Biochemist: This site poses a mixed chemical problem: arginines, a lysine and histidines share a helical surface with tyrosine, methionine and leucine, so a binder has to accommodate both charge and grease. The target is a KOW domain-containing protein from Laroyevirus, and our minibinder has 79 residues.

Target: MHQAAIRILTTALQAKFHHVTRAQENVTHAEAQASHRAAGEYTEKRLKMARELLEREQRTLAELEGSIRTLKAAEPVHAVHASYGPGQKVAIMGGPHKSDHGTIETIGDDGVLEVRLVAGSVVPVKPSSVRATN

Starting design: SEALKKKVKAALKELLEKSDDPAMGQKLADMYWSRFEALEKKGEVTQDSVENIALEIGEEYPDESLDLFKAFDKHIVNN

Predicted structure:
């Protein structure tokens, strides 16, 4: 699911790169014209409009890059968690409960697992510190 | 003037030929021409009024007007 969203946003990012490039070229041309001719009202307004558009396109580009970065960072955690649900039996591979076995009881919003140990306690464990058992 | 009308026609022709979005290019060209004809009927065609039409359209369609401005700069302002 996140891969399809990443693909869509990456396509939009490519289009936005082209828009930013065109907007930058237009600012460059408008600045050159302003420097060679006495500043007229049209030239000044045209340059202002070109600069404002470039700023907006650059902001949109940065937002798309940030969104893609956020989805990519969440995807590995979600893919690992897609294999894990409440009821999954696990072995703890590190931390103070290393070598203990248990069952995932709850998956927190932050990705931290609540694992019920064989002994009965429920302990918090990072997903990276567990391994599924059969 | 007739010379300025010829430059406007050349700019709109280039907009139609080189627009990244042909449907939007046609829309902007039609809008520009309609406003130009209105000025012509009032006898108010000047360099300033022709330039102002382009600025008005750019304000209304800021994302879509880059090709209009490129054509206008080439044929009206620099010519």
């Amino acid at each position: 699911m996140h891969q399809a969203a990443i693909r869509i946003l990456t396509t939009a990012l490519q289009a936005k790169f082209h828009h930013v490039t065109r907007a930058q070229e237009n600012v460059t041309h408008a600045e050159a014209q302003a420097s060679h001719r006495a500043a007229g009202e049209y030239t000044e307004k045209r340059l202002k409009m070109a600069r404002e558009l470039l700023e907006r396109e650059q902001r949109t580009l940065a937002e798309l890059e940030g969104s893609i970065r956020t989805l990519k960072a969440a995807e590995p955690v979600h893919a690992v968690h897609a294999s894990y649900g409440p009821g999954q039996k696990v072995a703890i591979m590190g931390g103070p409960h290393k070598s203990d076995h248990g069952t995932i009881e709850t998956i927190g919003d932050d990705g931290v697992l609540e694992v019920r140990l064989v002994a009965g306690s429920v302990v918090p464990v990072k997903p990276s510190s567990v391994r599924a058992t059969n | 003037s007739e010379a300025l009308k010829k430059k406007v026609k050349a700019a709109l022709k280039e907009l139609l030929e080189k627009s990244d979005d042909p449907a939007m290019g046609q829309k902007l060209a039609d809008m520009y021409w309609s406003r130009f004809e209105a000025l012509e009927k009032k006898g108010e065609v000047t360099q300033d009024s022709v330039e102002n039409i382009a600025l008005e359209i750019g304000e209304e369609y800021p994302d879509e007007s880059l090709d209009l401005f490129k054509a206008f700069d080439k044929h009206i302002v620099n010519n």

Structural biologist: Every structure and binding outcome here is predicted by a model, and none is measured. Each step mutates the working design, meaning the best one so far.

Biochemist: D73, in binder helix 4, touches target Q33, hydrogen-bonds to Y42 and forms a salt bridge with R46. Would D73L hurt how the binder sticks?

Structural biologist: Yes, it's predicted to hurt, so D73 stays. No reliable pose emerges, plausibly because leucine can make neither polar bond.

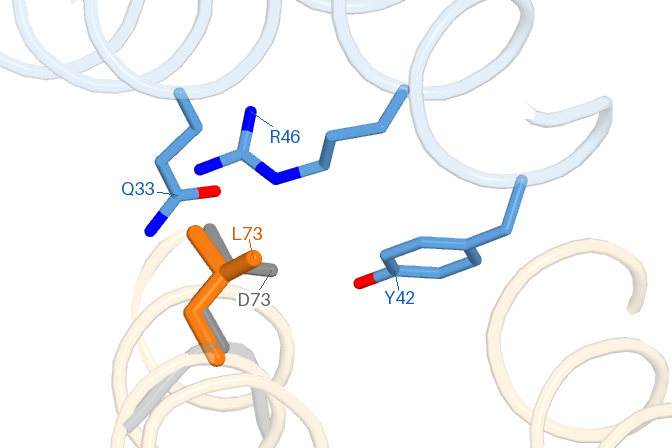
D73L overlaid on the earlier pose, with the old side chain gray, the new one orange, and target Q33, Y42 and R46 blue. Dashes in these pictures mark polar contacts in a single prediction; the text goes by what most predictions agree on, which may be fewer bonds.

Biochemist: L55, in helix 3, lies against target Y42 and K45. In helix 4, F69 meets target R46 and M49, while K70 grazes target E25 and R46. Assess whether L55F, F69I and K70R together damage binding.

Structural biologist: They do; predicted binding suffers badly, and we drop them. Without a trustworthy pose, I can't apportion the blame.

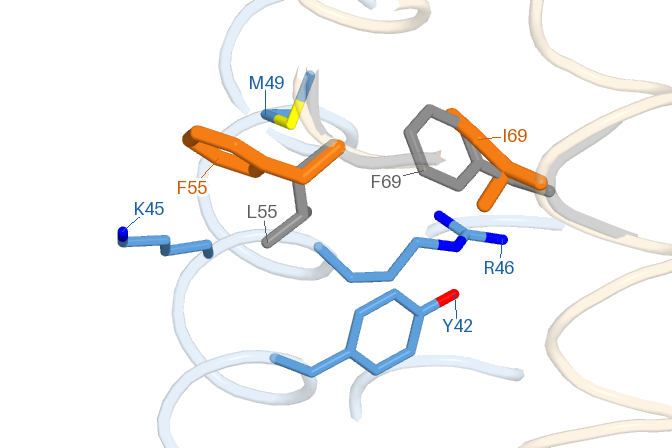
L55F and F69I on the earlier pose, beside target Y42, K45, R46 and M49.

Biochemist: D67, in helix 4, pairs with target R22. Does D67S compromise binding relative to the working design?

Structural biologist: No, the predictions roughly match, and D67 stays. Serine finds no lasting partner, and the salt bridges from binder D20 and D63 to target R22 and R56 disappear, while binder P62 gains target L53. Those charge pairs seem dispensable.

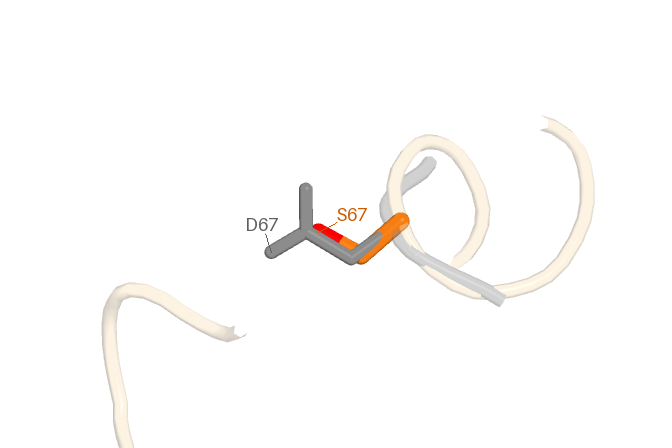
D67S, with the old binder overlaid on the new pose.

Biochemist: E51, in helix 3, rests on target Y42. What would you expect from E51M?

Structural biologist: Expect much weaker binding, likely, so we pass. The binder can't be placed reliably. This position may prefer a polar side chain, but the contacts don't explain so large a loss.

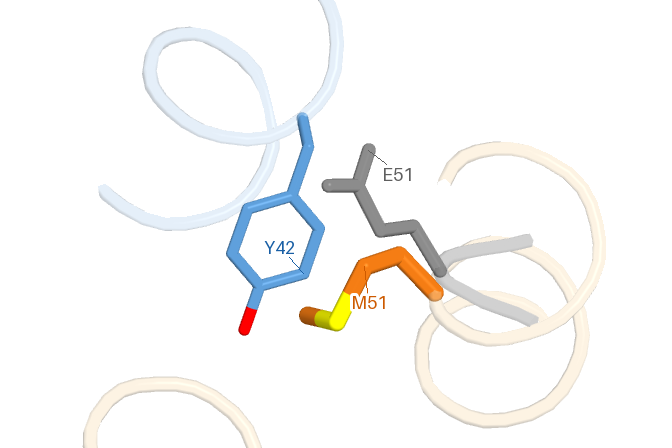
E51M on the earlier pose, beside target Y42.

Biochemist: Loop residue P62 brushes target L53 and R56, and L66, in helix 4, contacts target N26 and L53. Will the target be bound less tightly after P62A and L66M, plus E51H beside target Y42?

Structural biologist: No, about equally tightly in the model, so none is kept. H51 and A62 retain the old contacts, and M66 adds target R22 and A23 without evident benefit.

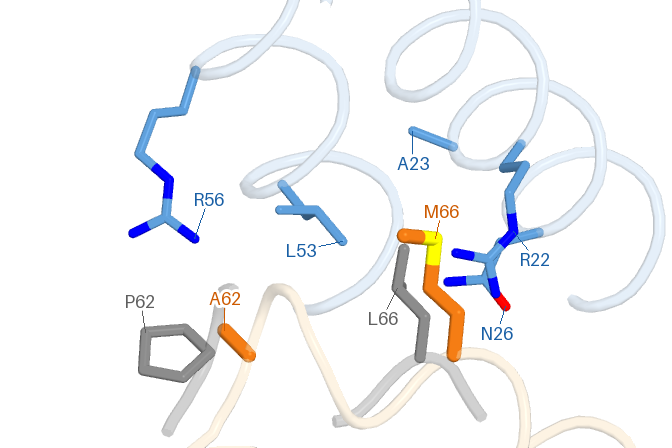
L66M and P62A with target R22, A23, N26, L53 and R56.

Biochemist: F72, in helix 4, leans on target Y42. Does F72V strengthen or weaken the complex?

Structural biologist: It's predicted to strengthen it, and F72V enters the working design. Valine hardly reaches target Y42, so added contact isn't the reason. Perhaps a smaller hydrophobic group lets its neighbours settle better.

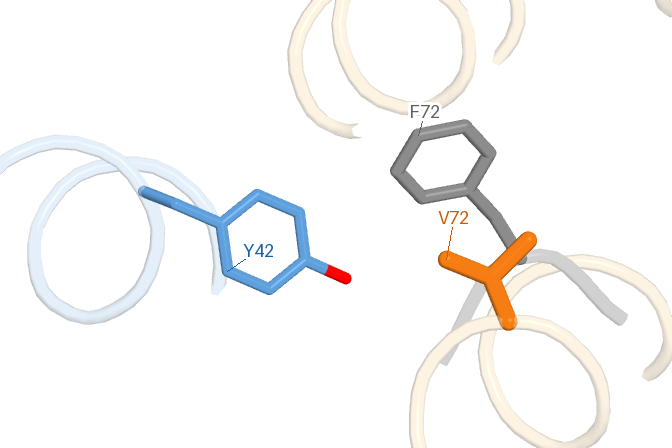
F72V beside target Y42.

Biochemist: G58, in helix 3, skims target M49, F69 contacts target R46 and M49, and loop residue N78 hydrogen-bonds to target Q33. Would G58Q, F69Y and N78Y hurt?

Structural biologist: Yes, they're predicted to hurt, and we leave them out. Q58 meets target M49, and Y69 meets target Y42 and R46. Y78 lies against target Q33 and R37 and hydrogen-bonds to T43, while binder D73 loses target Q33. The altered contacts around Q33 may matter, but no mutation is isolated.

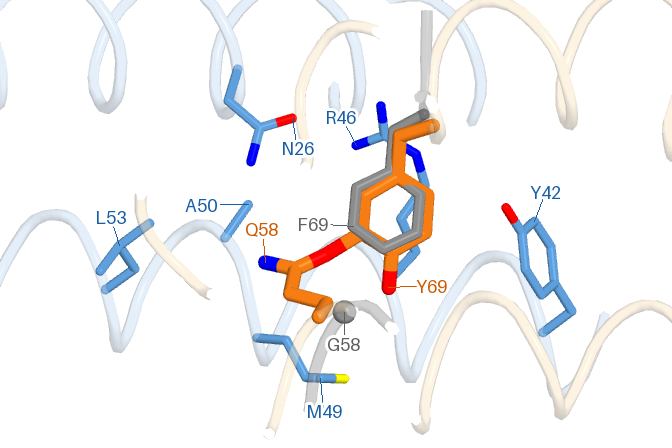
F69Y and G58Q near target Y42, R46 and M49.

Biochemist: L55 now contacts target Y42, K45 and R46, and D67 only grazes target R22. D73 touches target H29 and Q33 while bonding to Y42 and R46. Assess whether L55F, D67W and D73S damage binding.

Structural biologist: They do; modelled binding falls sharply, with no dependable pose, so we discard them. Losing the aspartate could contribute, given D73L, and so could the added bulk.

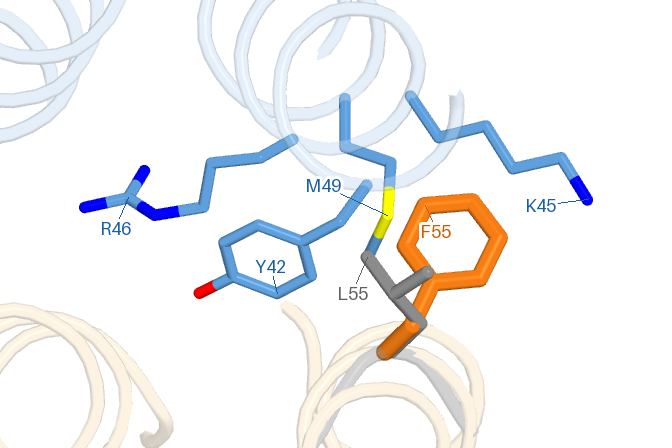
L55F on the earlier pose, among target Y42, K45, R46 and M49.

Biochemist: V72 just brushes target Y42. Does V72E compromise binding?

Structural biologist: Yes, severely, by the prediction, so valine stays. There's no credible pose to inspect. Since phenylalanine and valine both fare better, I suspect a sheltered position where a charge is costly to bury.

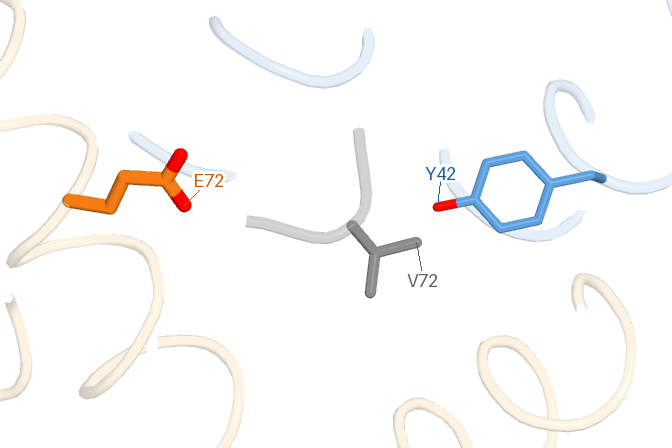
V72E on the earlier pose, beside target Y42.

Biochemist: D67 grazes target R22, K70 rests on target H29, and N78 bonds to target Q33. What would you expect from D67N, K70Y and N78L?

Structural biologist: Expect roughly unchanged binding, so the working design stands. N67 has no persistent contact, Y70 keeps target H29, and L78 touches target Q33 without the hydrogen bond. Gains and losses could be cancelling.

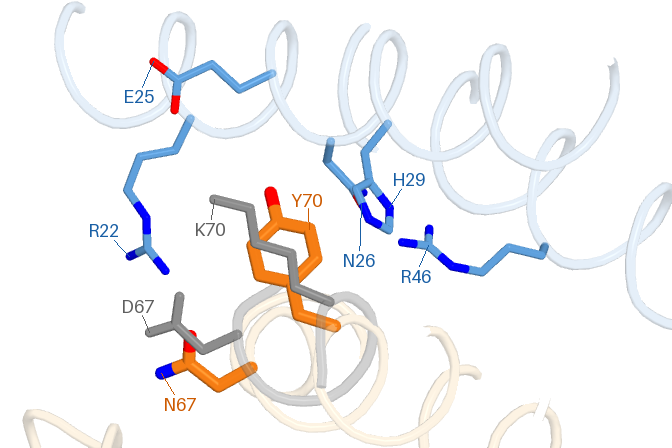
K70Y and D67N near target R22, E25, N26 and H29.

Biochemist: E59, in helix 3, lies against target M49, with K70 and N78 still on target H29 and Q33. Will the target be held less tightly after E59L, K70Q and N78T?

Structural biologist: Yes, less tightly in the prediction, so we keep none. L59 and Q70 retain their partners, but T78 scarcely reaches target Q33. That may cost something, as may removing an acid near a basic surface.

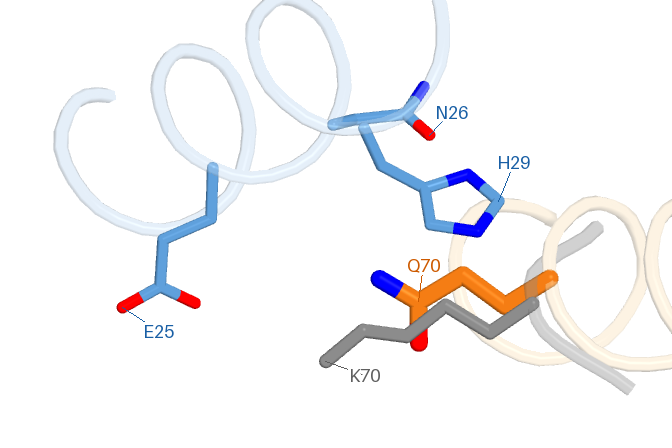
K70Q with target E25, N26 and H29.

Biochemist: A54, in helix 3, skims target Y42. L55 meets target Y42, K45 and R46, and D73 meets target H29, Q33, Y42 and R46. Do A54M, L55W and D73Q strengthen or weaken the complex?

Structural biologist: They weaken the modelled complex greatly and are dropped. The pose is uncertain, so crowding around target Y42 and loss of the salt bridge are only guesses.

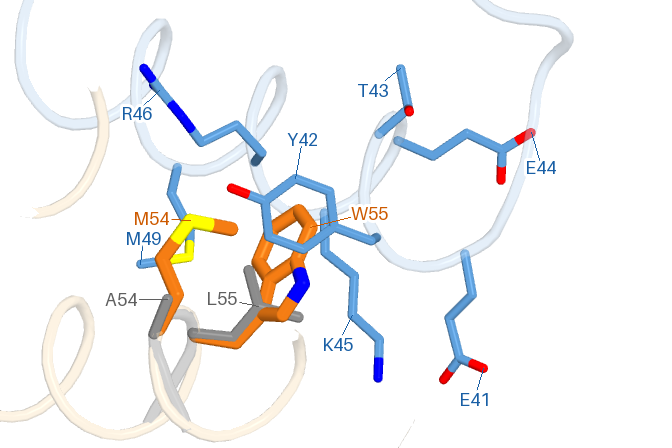
L55W and A54M on the earlier pose, near target Y42, K45 and R46.

Biochemist: Staying with L55, against target Y42, K45 and R46, would L55P alone hurt?

Structural biologist: Yes, it's expected to hurt, so leucine stays. Proline keeps only target Y42. It has less reach and no backbone amide hydrogen, so it may also distort helix 3.

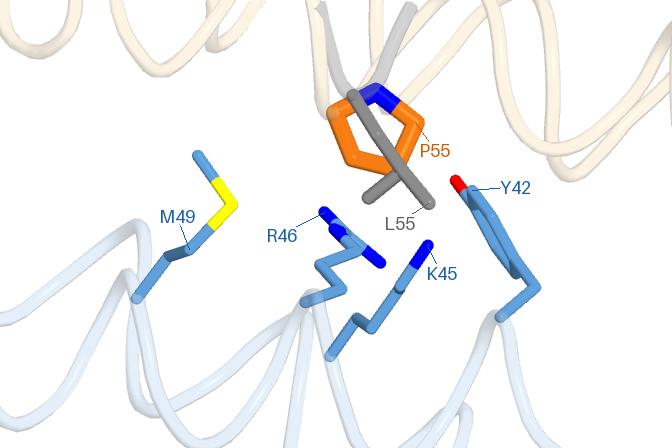
L55P with target Y42, K45, R46 and M49.

Biochemist: L66 currently touches target R22 and N26. Assess whether L66M alone damages binding.

Structural biologist: It doesn't; computed binding is stable, and we retain leucine. Methionine adds target A23 and L53, while binder L55 loses target R46, possibly an even trade.

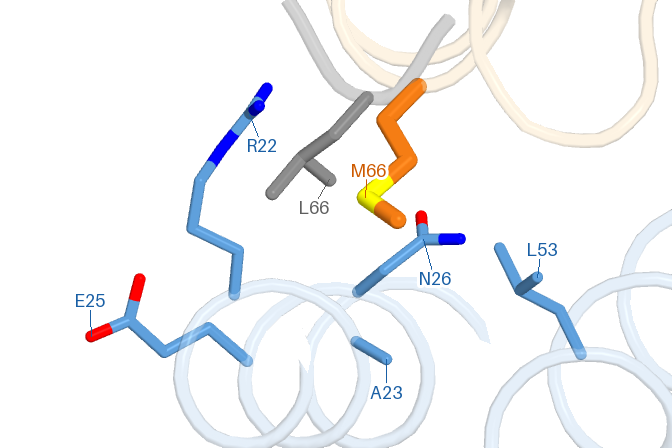
L66M with target R22, A23, N26 and L53.

Biochemist: At that same contact with target R22 and N26, does L66H compromise binding?

Structural biologist: No, it's predicted to roughly match the working design, which stands. Histidine lies against target N26 and hydrogen-bonds to it, perhaps compensating for the lost R22 contact.

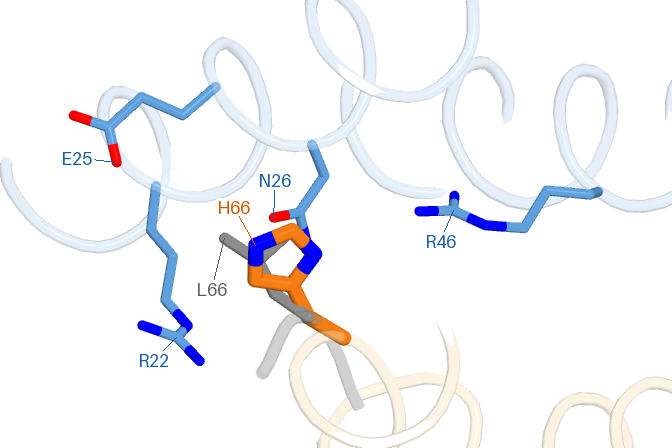
L66H with target R22, E25, N26 and R46.

Biochemist: N78 hydrogen-bonds to target Q33. What would you expect from N78H?

Structural biologist: Expect weaker binding, likely, so asparagine stays. Histidine touches target Q33 without that bond. This may be only part of the reason, since leucine also lacks it and is tolerated alongside other mutations.

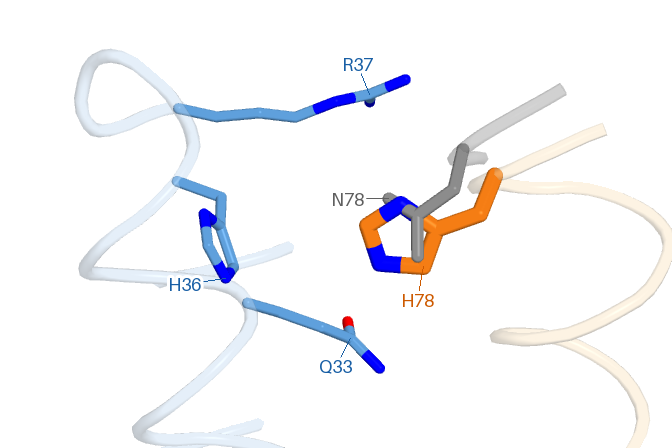
N78H with target Q33, H36 and R37.

Biochemist: D63, in a binder loop, sits near another negative charge, target E57. Will the target be bound less tightly after D63F?

Structural biologist: No, far more tightly, the model predicts, and D63F joins the working design. The ring lies against target H19, L53 and E57, and its backbone hydrogen-bonds to target R22. Binder P62 gains a backbone hydrogen bond with target N26, and binder L66 gains target E25 and H29, though binder D73 loses its bond to target Y42. The mutation probably both relieves repulsion and covers nonpolar surface.

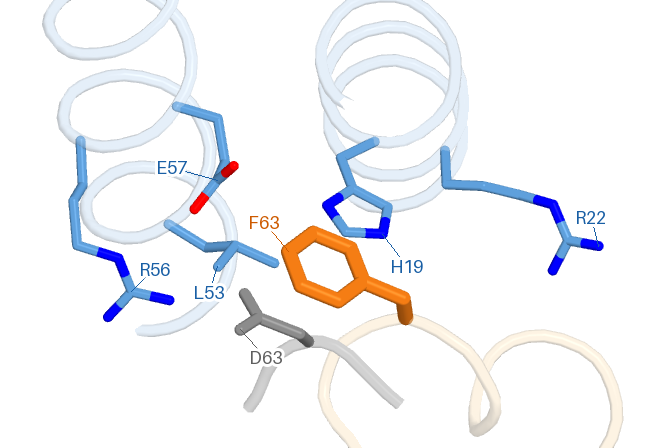
D63F with target H19, R22, L53, R56 and E57.

Biochemist: F63 has those contacts, E51 rests on target Y42, and F69 on target R46 and M49. Do E51N, F63Y and F69L strengthen or weaken the complex?

Structural biologist: They strengthen it in the prediction, and all are kept. N51 stays on target Y42, L69 keeps only target R46, and Y63 contacts target H19, R22 and L53, hydrogen-bonding to R22. Binder D20 gains a salt bridge to target R22, and binder L66 gains target R22 and L53. Meanwhile, binder L55 loses target R46, and binder P62 loses target N26 and L53. A better fit around target R22 may explain the gain, but no single mutation can be credited.

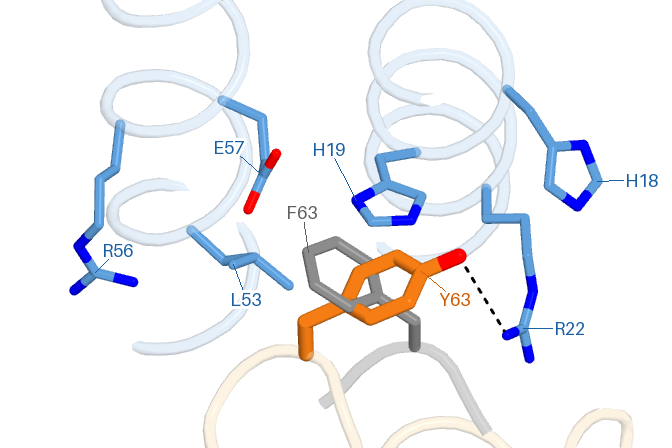
F63Y near target H19, R22, L53 and E57.

Biochemist: Which design comes out best overall?

Structural biologist: The one carrying E51N, D63Y, F69L and F72V. It is predicted to bind far better than the start, with a confidently modelled interface.

Its sequence: SEALKKKVKAALKELLEKSDDPAMGQKLADMYWSRFEALEKKGEVTQDSVNNIALEIGEEYPYESLDLLKAVDKHIVNN

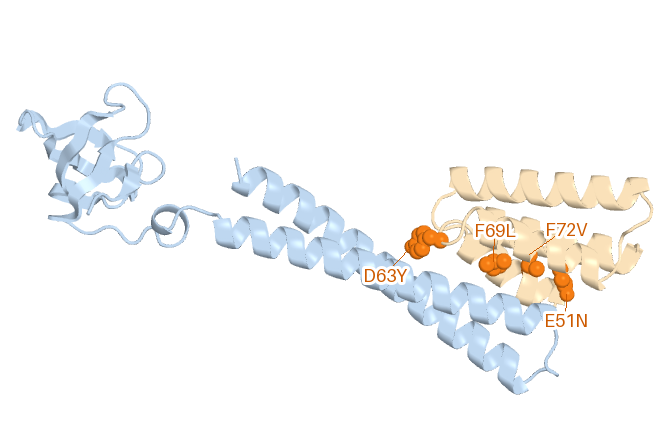
The whole final complex, with the target pale blue, the binder pale orange, and side chains that differ from the start as orange spheres.

Biochemist: So what does this target want from a binder?

Structural biologist: The predictions favor an aromatic ring at binder position 63, against target H19 and L53, over an acid near target E57. They do favor aspartate at binder 73, facing target R46, so charge should suit its immediate neighbours. Around target Y42, they favor leucine at binder 55, a small hydrophobic residue at 72 and probably a polar one at 51. Asparagine at binder 78 suits target Q33, while binder positions 66 and 67 look forgiving.

They argue against leucine at 73, glutamate at 72, methionine at 51, proline at 55 and histidine at 78. Large aromatics at 55 also look risky, though they appear only in combination with other mutations.